A nanobody against an HPt domain-containing protein

The starting design is a nanobody (VHH) that lies against the helices of its target, an HPt domain-containing protein from Pseudomonadaceae.

Target: MNEIHLDRDVLSTLKEVMEDGYLELLDTFLNDSEARLRVLHEARDAERLSATAHSFKGSSSNMGAIRLAELCGELEQRAKQPSLGGIEKLVSEIDSEFAHVRNLCREERESFHC

Starting nanobody: ELQLVESGGGLVQAGGSLTVSCAASGYHLFLYGVGWSRQAPGKERELVAAIVVLDTTAYADTVKGRFTISRDNAKNTLYLQMNSLKPEDTAMYYCAATEDMIGPFRLEDVYYWGQGTQVTVSG

Structure prediction before any mutation:
Amino acid sequence: MNEIHLDRDVLSTLKEVMEDGYLELLDTFLNDSEARLRVLHEARDAERLSATAHSFKGSSSNMGAIRLAELCGELEQRAKQPSLGGIEKLVSEIDSEFAHVRNLCREERESFHC
Amino acid sequence: ELQLVESGGGLVQAGGSLTVSCAASGYHLFLYGVGWSRQAPGKERELVAAIVVLDTTAYADTVKGRFTISRDNAKNTLYLQMNSLKPEDTAMYYCAATEDMIGPFRLEDVYYWGQGTQVTVSG
């Protein structure tokens, strides 16, 4: 599994620290990420795009989703520019990367639940 | 966006108890380092209590044993139960959240603030 999509060492550390709360963390990340994606698709103003991308970058970094965090950071910076041209492609890339991350989190969740 | 709204402040006599609440909306507090700060008139904000990982808590020395921070994930709400209140606890109490949910909770890292709720302790 490529660490750029989901760093399993980061998740292993979270698993040790959070113990019983680890599965709730995975579920919360996935649910909030779906909500953030909806905002990224719907928003047409720089402030909402930038704030949502910033938040998505933060949660992705916490979970070891390195490429997702990089893409969200890119969108955060692009949204601060005077023109929002080209953001649809970047939002689509974020959507595709999250699909990879979601699948990996589901595999992780299933392997934890014995 | 994560929005934080405090409530439950008020006037209470010294030795009394009070619970303040912080209702979050937009996203779940579980993905954030969360905590309470306070600011008394003429003083700088200070950290009161924090949760940065599910059950890891920290308290300022001045409130240890009297205050309890807790979180209800189903209600997406952060609480501060304050017991044995003293006049020096009088302050505006602020809900705070950081993007880093694992590292130490530091006020300079807070990205999200509520509007605050006033707690006044009369002697």

Residues are numbered sequentially along each chain, not by an antibody scheme. In the binder's CDR1, Tyr27, His28, Phe30 and Leu31 cover a target surface running from Met18 to Arg36, while Tyr32 supplies hydrogen bonds. CDR2 meets target Met18, and CDR3 reaches target Leu14, Leu25, His54 and Asn62. All structures and changes in binding come from prediction, not measurement. Each design is made from, and compared with, the best so far, called the parent.

1. With Tyr32→Phe in CDR1, predicted affinity falls. The tyrosine forms hydrogen bonds with target Arg36 and Ser55, whereas the variant cannot be placed reliably on the target. Phenylalanine lacks only the hydroxyl, which suggests that this group helps anchor the loop.

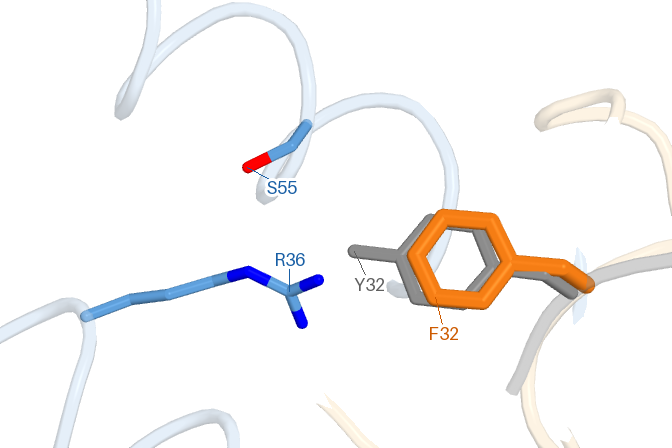
Tyr32→Phe beside target Arg36 and Ser55, with the old side chain gray, the new one orange and target residues blue. Dashes in these pictures mark polar contacts in a single prediction; the discussion ignores those that don't recur across predictions.

2. Tyr27→Phe in CDR1 is predicted to be tolerated, without a gain, so the parent stays. Tyrosine rests against target Asp32 and Arg36, which phenylalanine only grazes. Binder His28 loses its backbone hydrogen bond to target Asp32, but new contacts may compensate, including hydrogen bonds from binder Leu31 and Glu99 to target Asn62 and His54, respectively.

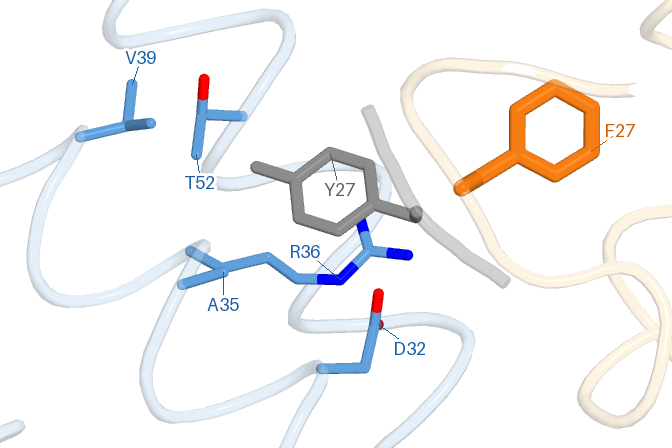
Tyr27→Phe with target Asp32, Arg36 and their neighbors.

3. Asp100→Trp in CDR3 is predicted to be damaging. Aspartate makes only marginal contact with target Asn62, and the variant's binding mode is uncertain, so the contacts do not explain the loss. A bulky indole in place of a small carboxylate may disturb the loop's shape.

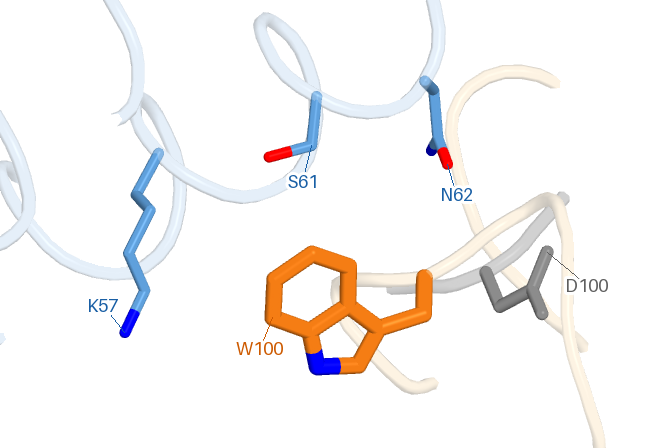
Asp100→Trp near target Lys57, Ser61 and Asn62.

4. Glu99→Tyr in CDR3 lowers predicted affinity. Glutamate lies against target His54 while its backbone hydrogen-bonds to target Asn62. The tyrosine design has no well-defined placement, perhaps because a rigid, uncharged ring fits beside the histidine less well than an acid does.

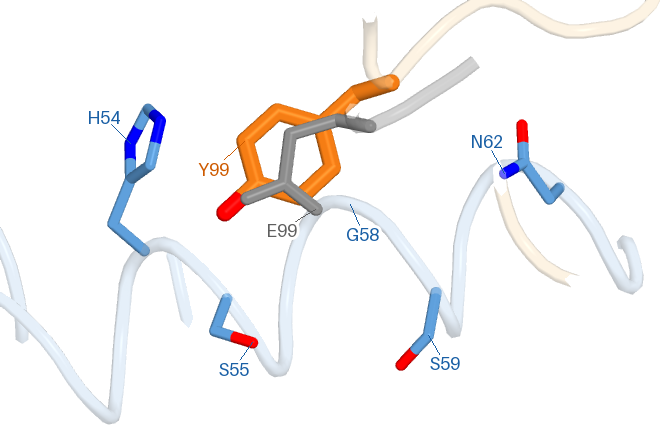
Glu99→Tyr with target His54, Gly58 and Asn62.

5. With Phe30→Trp in CDR1, predicted affinity falls. Phenylalanine sits among target Met18, Glu24, Leu25 and Thr28, and no dependable complex emerges for tryptophan. Both side chains are aromatic, so the indole may simply be too large for this site.

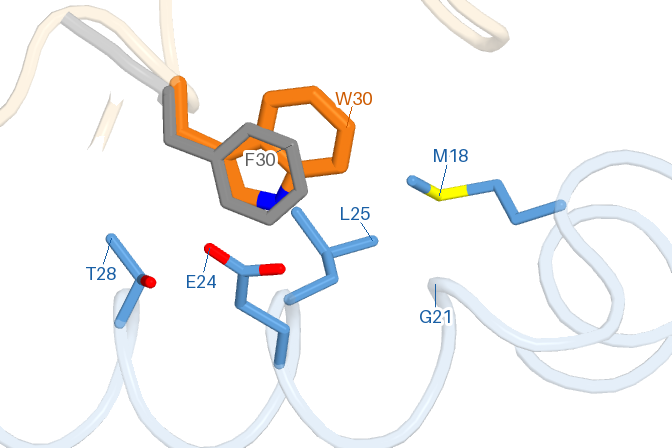
Phe30→Trp among target Met18, Glu24, Leu25 and Thr28.

6. Tyr27→Lys is predicted to be severely damaging. The ring lying across target Asp32 and Arg36 is gone, and the binder's position becomes uncertain. Although lysine could in principle pair with the aspartate, it offers no flat surface and may be repelled by the arginine.

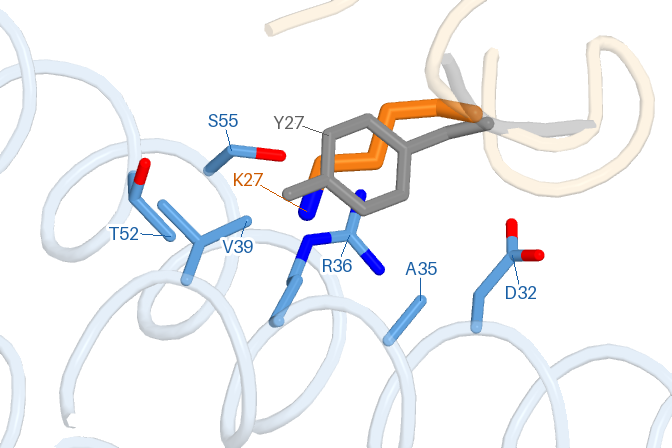
Tyr27→Lys laid onto the parent's pose, near target Asp32 and Arg36.

7. For Tyr111→Asn in CDR3, predicted affinity falls. Tyrosine leans on target His54, while the asparagine design cannot be positioned with confidence. A short amide probably cannot replace the broad surface that an aromatic ring presents to histidine.

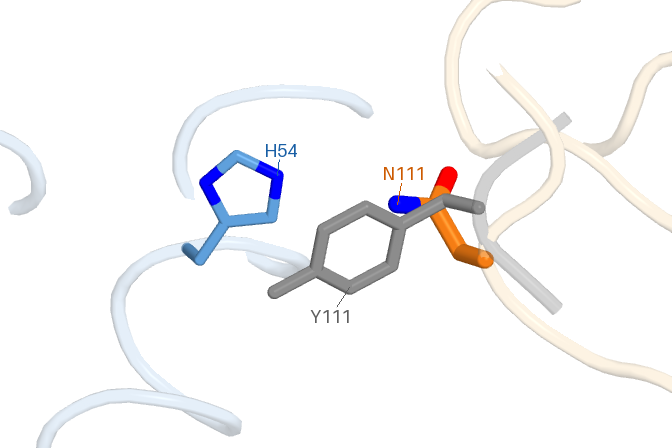
Tyr111→Asn beside target His54.

8. Tyr32→Ile is predicted to be damaging. The variant lacks a reliable placement, and isoleucine's side chain cannot form tyrosine's hydrogen bonds to target Arg36 and Ser55. Together with design 1, this suggests that hydrophobic bulk alone does not satisfy this polar patch.

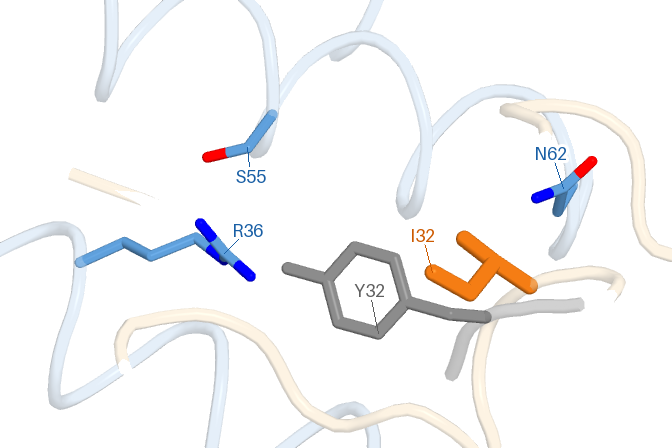
Tyr32→Ile with target Arg36, Ser55 and Asn62.

9. With Ile102→Trp in CDR3, predicted affinity rises sharply, and this design becomes the parent. Isoleucine contacts target Leu14, whereas tryptophan spreads across target Val10, Thr13, Leu14 and Asn62 and hydrogen-bonds to the Asn62 backbone. The indole probably suits this site because it combines a wide nonpolar face with an NH donor. Binder Leu31 also trades its contact with target Asp32 for Leu25 and Met63, and gains a backbone hydrogen bond to target Asn62.

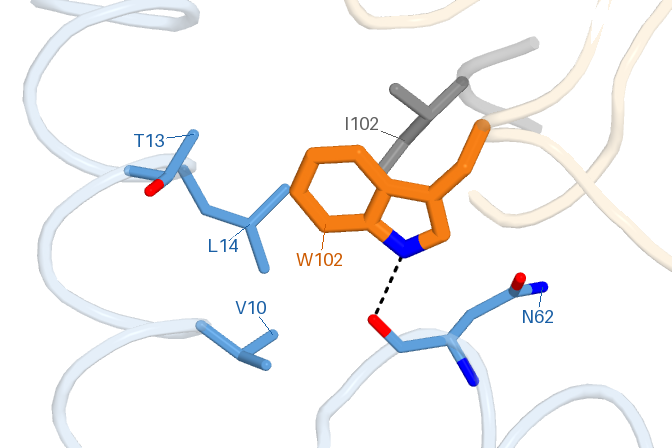
Ile102→Trp with target Val10, Thr13, Leu14 and Asn62.

10. Tyr27→Asn causes a large fall in predicted affinity. The parent's ring covers target Asp32 and Arg36, but the variant yields no trustworthy arrangement. Since asparagine is neutral, charge repulsion cannot account for every loss at this position, and the missing ring is the likelier common cause.

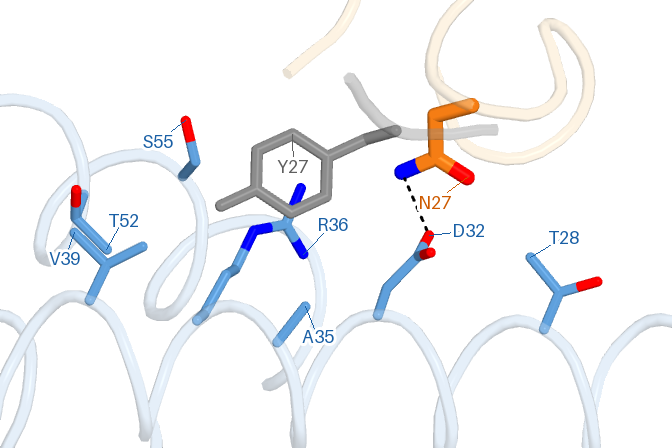
Tyr27→Asn near target Asp32, Arg36 and Ser55.

11. Phe30→Leu is predicted to be advantageous and is carried forward alongside Trp102. Leucine keeps the contacts with target Glu24, Leu25 and Thr28 but gives up Met18. No added contact explains the gain, though a smaller hydrophobic side chain may settle more easily against the helix, consistent with the result for tryptophan in design 5.

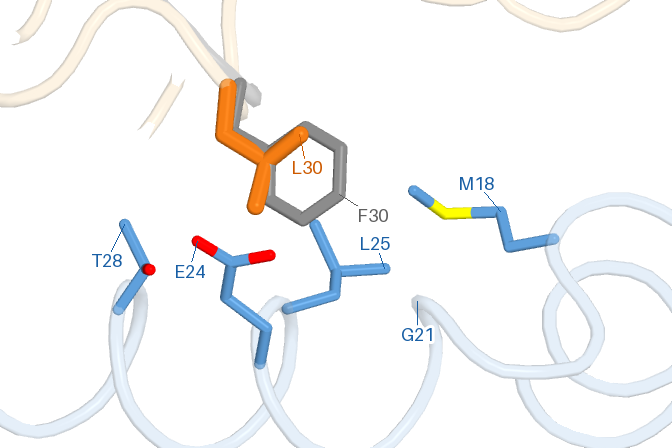
Phe30→Leu among target Met18, Glu24, Leu25 and Thr28.

12. With Leu30→Asp, predicted affinity falls steeply. Leucine nestles against target Glu24, Leu25 and Thr28, whereas aspartate leaves the binding mode unresolved. A carboxylate here would probably be costly to bury against Leu25 and be repelled by Glu24.

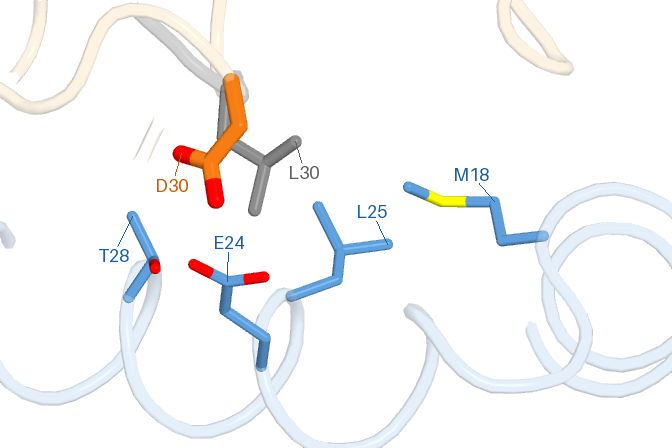
Leu30→Asp laid onto the parent's pose, with target Glu24, Leu25 and Thr28.

13. Leu31→Pro in CDR1 is predicted to be highly damaging. Leucine fits against target Leu25, Thr28, Phe29 and Met63, and its backbone hydrogen-bonds to target Asn62. The variant has no reliable placement. Proline is shorter, lacks a backbone NH and restricts the chain, so it may spoil both the packing and the loop geometry.

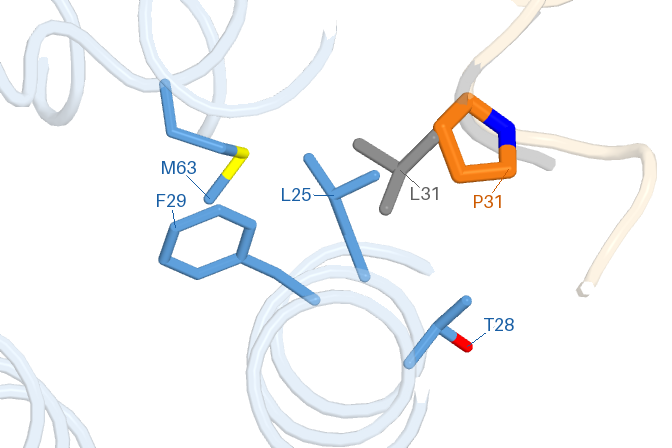
Leu31→Pro laid onto the parent's pose, with target Leu25, Thr28, Phe29 and Met63.

14. Leu54→Gly in CDR2 raises predicted affinity and joins Leu30 and Trp102 in the parent. Leucine only brushes target Val17, and glycine is similarly peripheral to target Val17 and Met18. These contacts do not explain the gain, although glycine may allow the loop a more relaxed conformation.

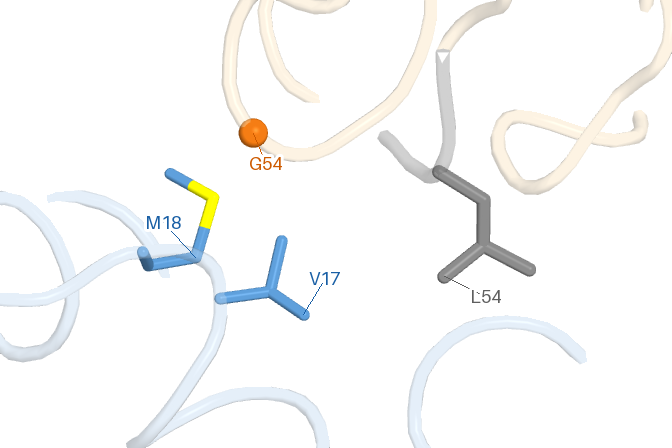
Leu54→Gly near target Val17 and Met18, with the previous binder laid onto the new pose.

15. For Tyr27→Glu, predicted affinity falls. In place of the ring's packing against target Asp32 and Arg36, glutamate forms a salt bridge with Arg36 and a hydrogen bond to target Ser55. Meanwhile, binder Leu31 exchanges target Leu25 and Met63 for Asp32. The new polar bonds may explain why the loss is smaller than with lysine or asparagine, but they apparently do not replace the ring.

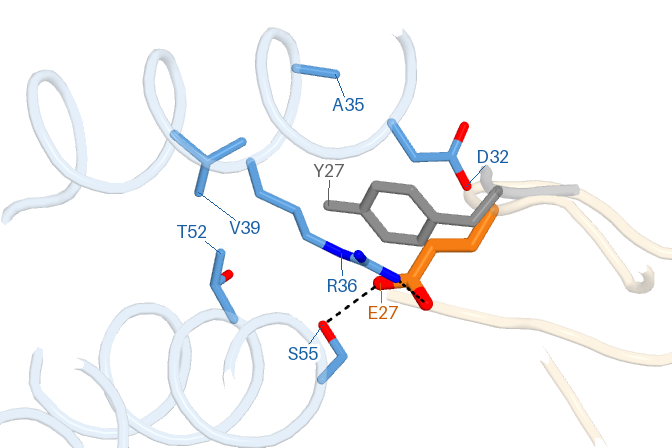
Tyr27→Glu with target Asp32, Arg36 and Ser55.

16. Glu99→Asp leaves predicted affinity essentially unchanged, and the parent keeps glutamate. Aspartate preserves the backbone hydrogen bond to target Asn62 and replaces packing against target His54 with a hydrogen bond. Either acid thus seems able to engage the histidine.

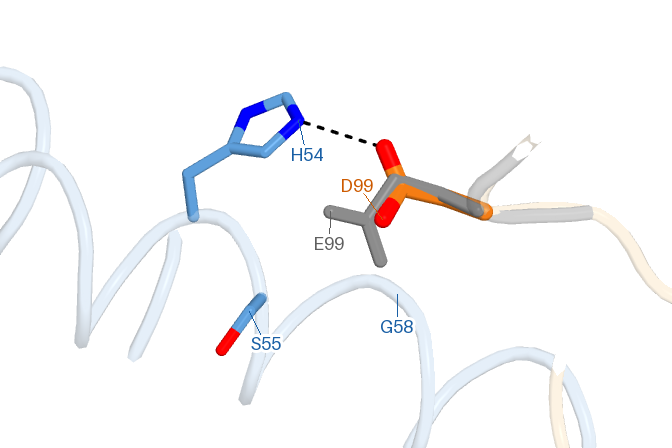
Glu99→Asp beside target His54, Ser55 and Gly58.

17. Tyr27→Phe, now made in the current parent, is predicted to be tolerated but is not carried forward. Contact with target Asp32 and Arg36 again becomes slight, and binder Leu31 shifts from target Leu25 and Met63 to Asp32. Other adjustments, including a backbone hydrogen bond from binder Gly26 to target Arg36, may offset the losses. The hydroxyl appears dispensable in both backgrounds.

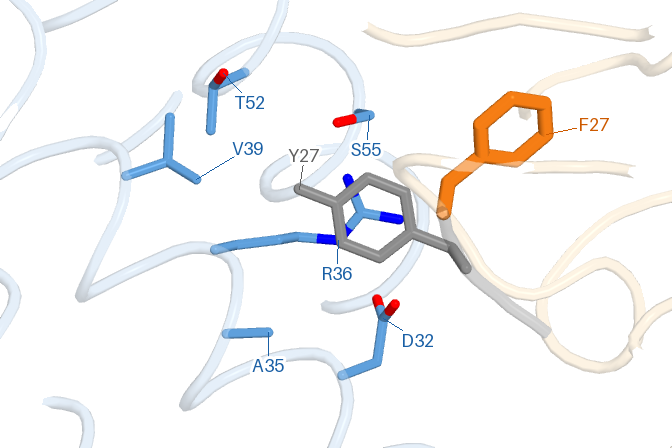
Tyr27→Phe near target Asp32, Arg36 and Ser55.

The best overall is design 14, Phe30→Leu + Leu54→Gly + Ile102→Trp, whose predicted affinity is far above that of the starting design.

Final nanobody: ELQLVESGGGLVQAGGSLTVSCAASGYHLLLYGVGWSRQAPGKERELVAAIVVGDTTAYADTVKGRFTISRDNAKNTLYLQMNSLKPEDTAMYYCAATEDMWGPFRLEDVYYWGQGTQVTVSG

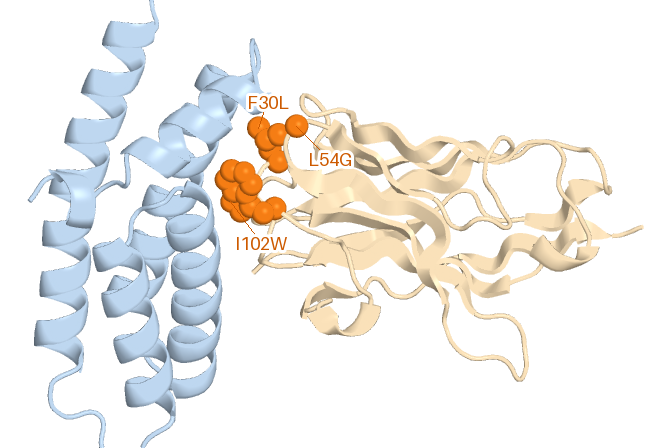
The final complex, with the target pale blue, the binder pale orange and the side chains that differ from the start as orange spheres.

The predictions favor an interface carried by CDR1 and CDR3. In CDR1, they call for tyrosine or phenylalanine at position 27, beside target Asp32 and Arg36, and for tyrosine at 32, where the hydroxyl can bond to that arginine. Leucines at binder positions 30 and 31 suit the surface around target Leu25 and Thr28. In CDR3, tryptophan at 102 gives the largest predicted gain, spanning target Thr13, Leu14 and Asn62, while an acid at 99 and tyrosine at 111 engage target His54. At the edge of the interface, glycine is preferred to leucine at binder position 54.

The replacements predicted to be most damaging are lysine or asparagine at binder position 27, aspartate at 30 and proline at 31. The predictions also disfavor glutamate at 27, purely hydrophobic side chains at 32 and asparagine at 111. Added aromatic bulk helps only where the site suits it: it is favored at 102, but not at 30, 99 or 100.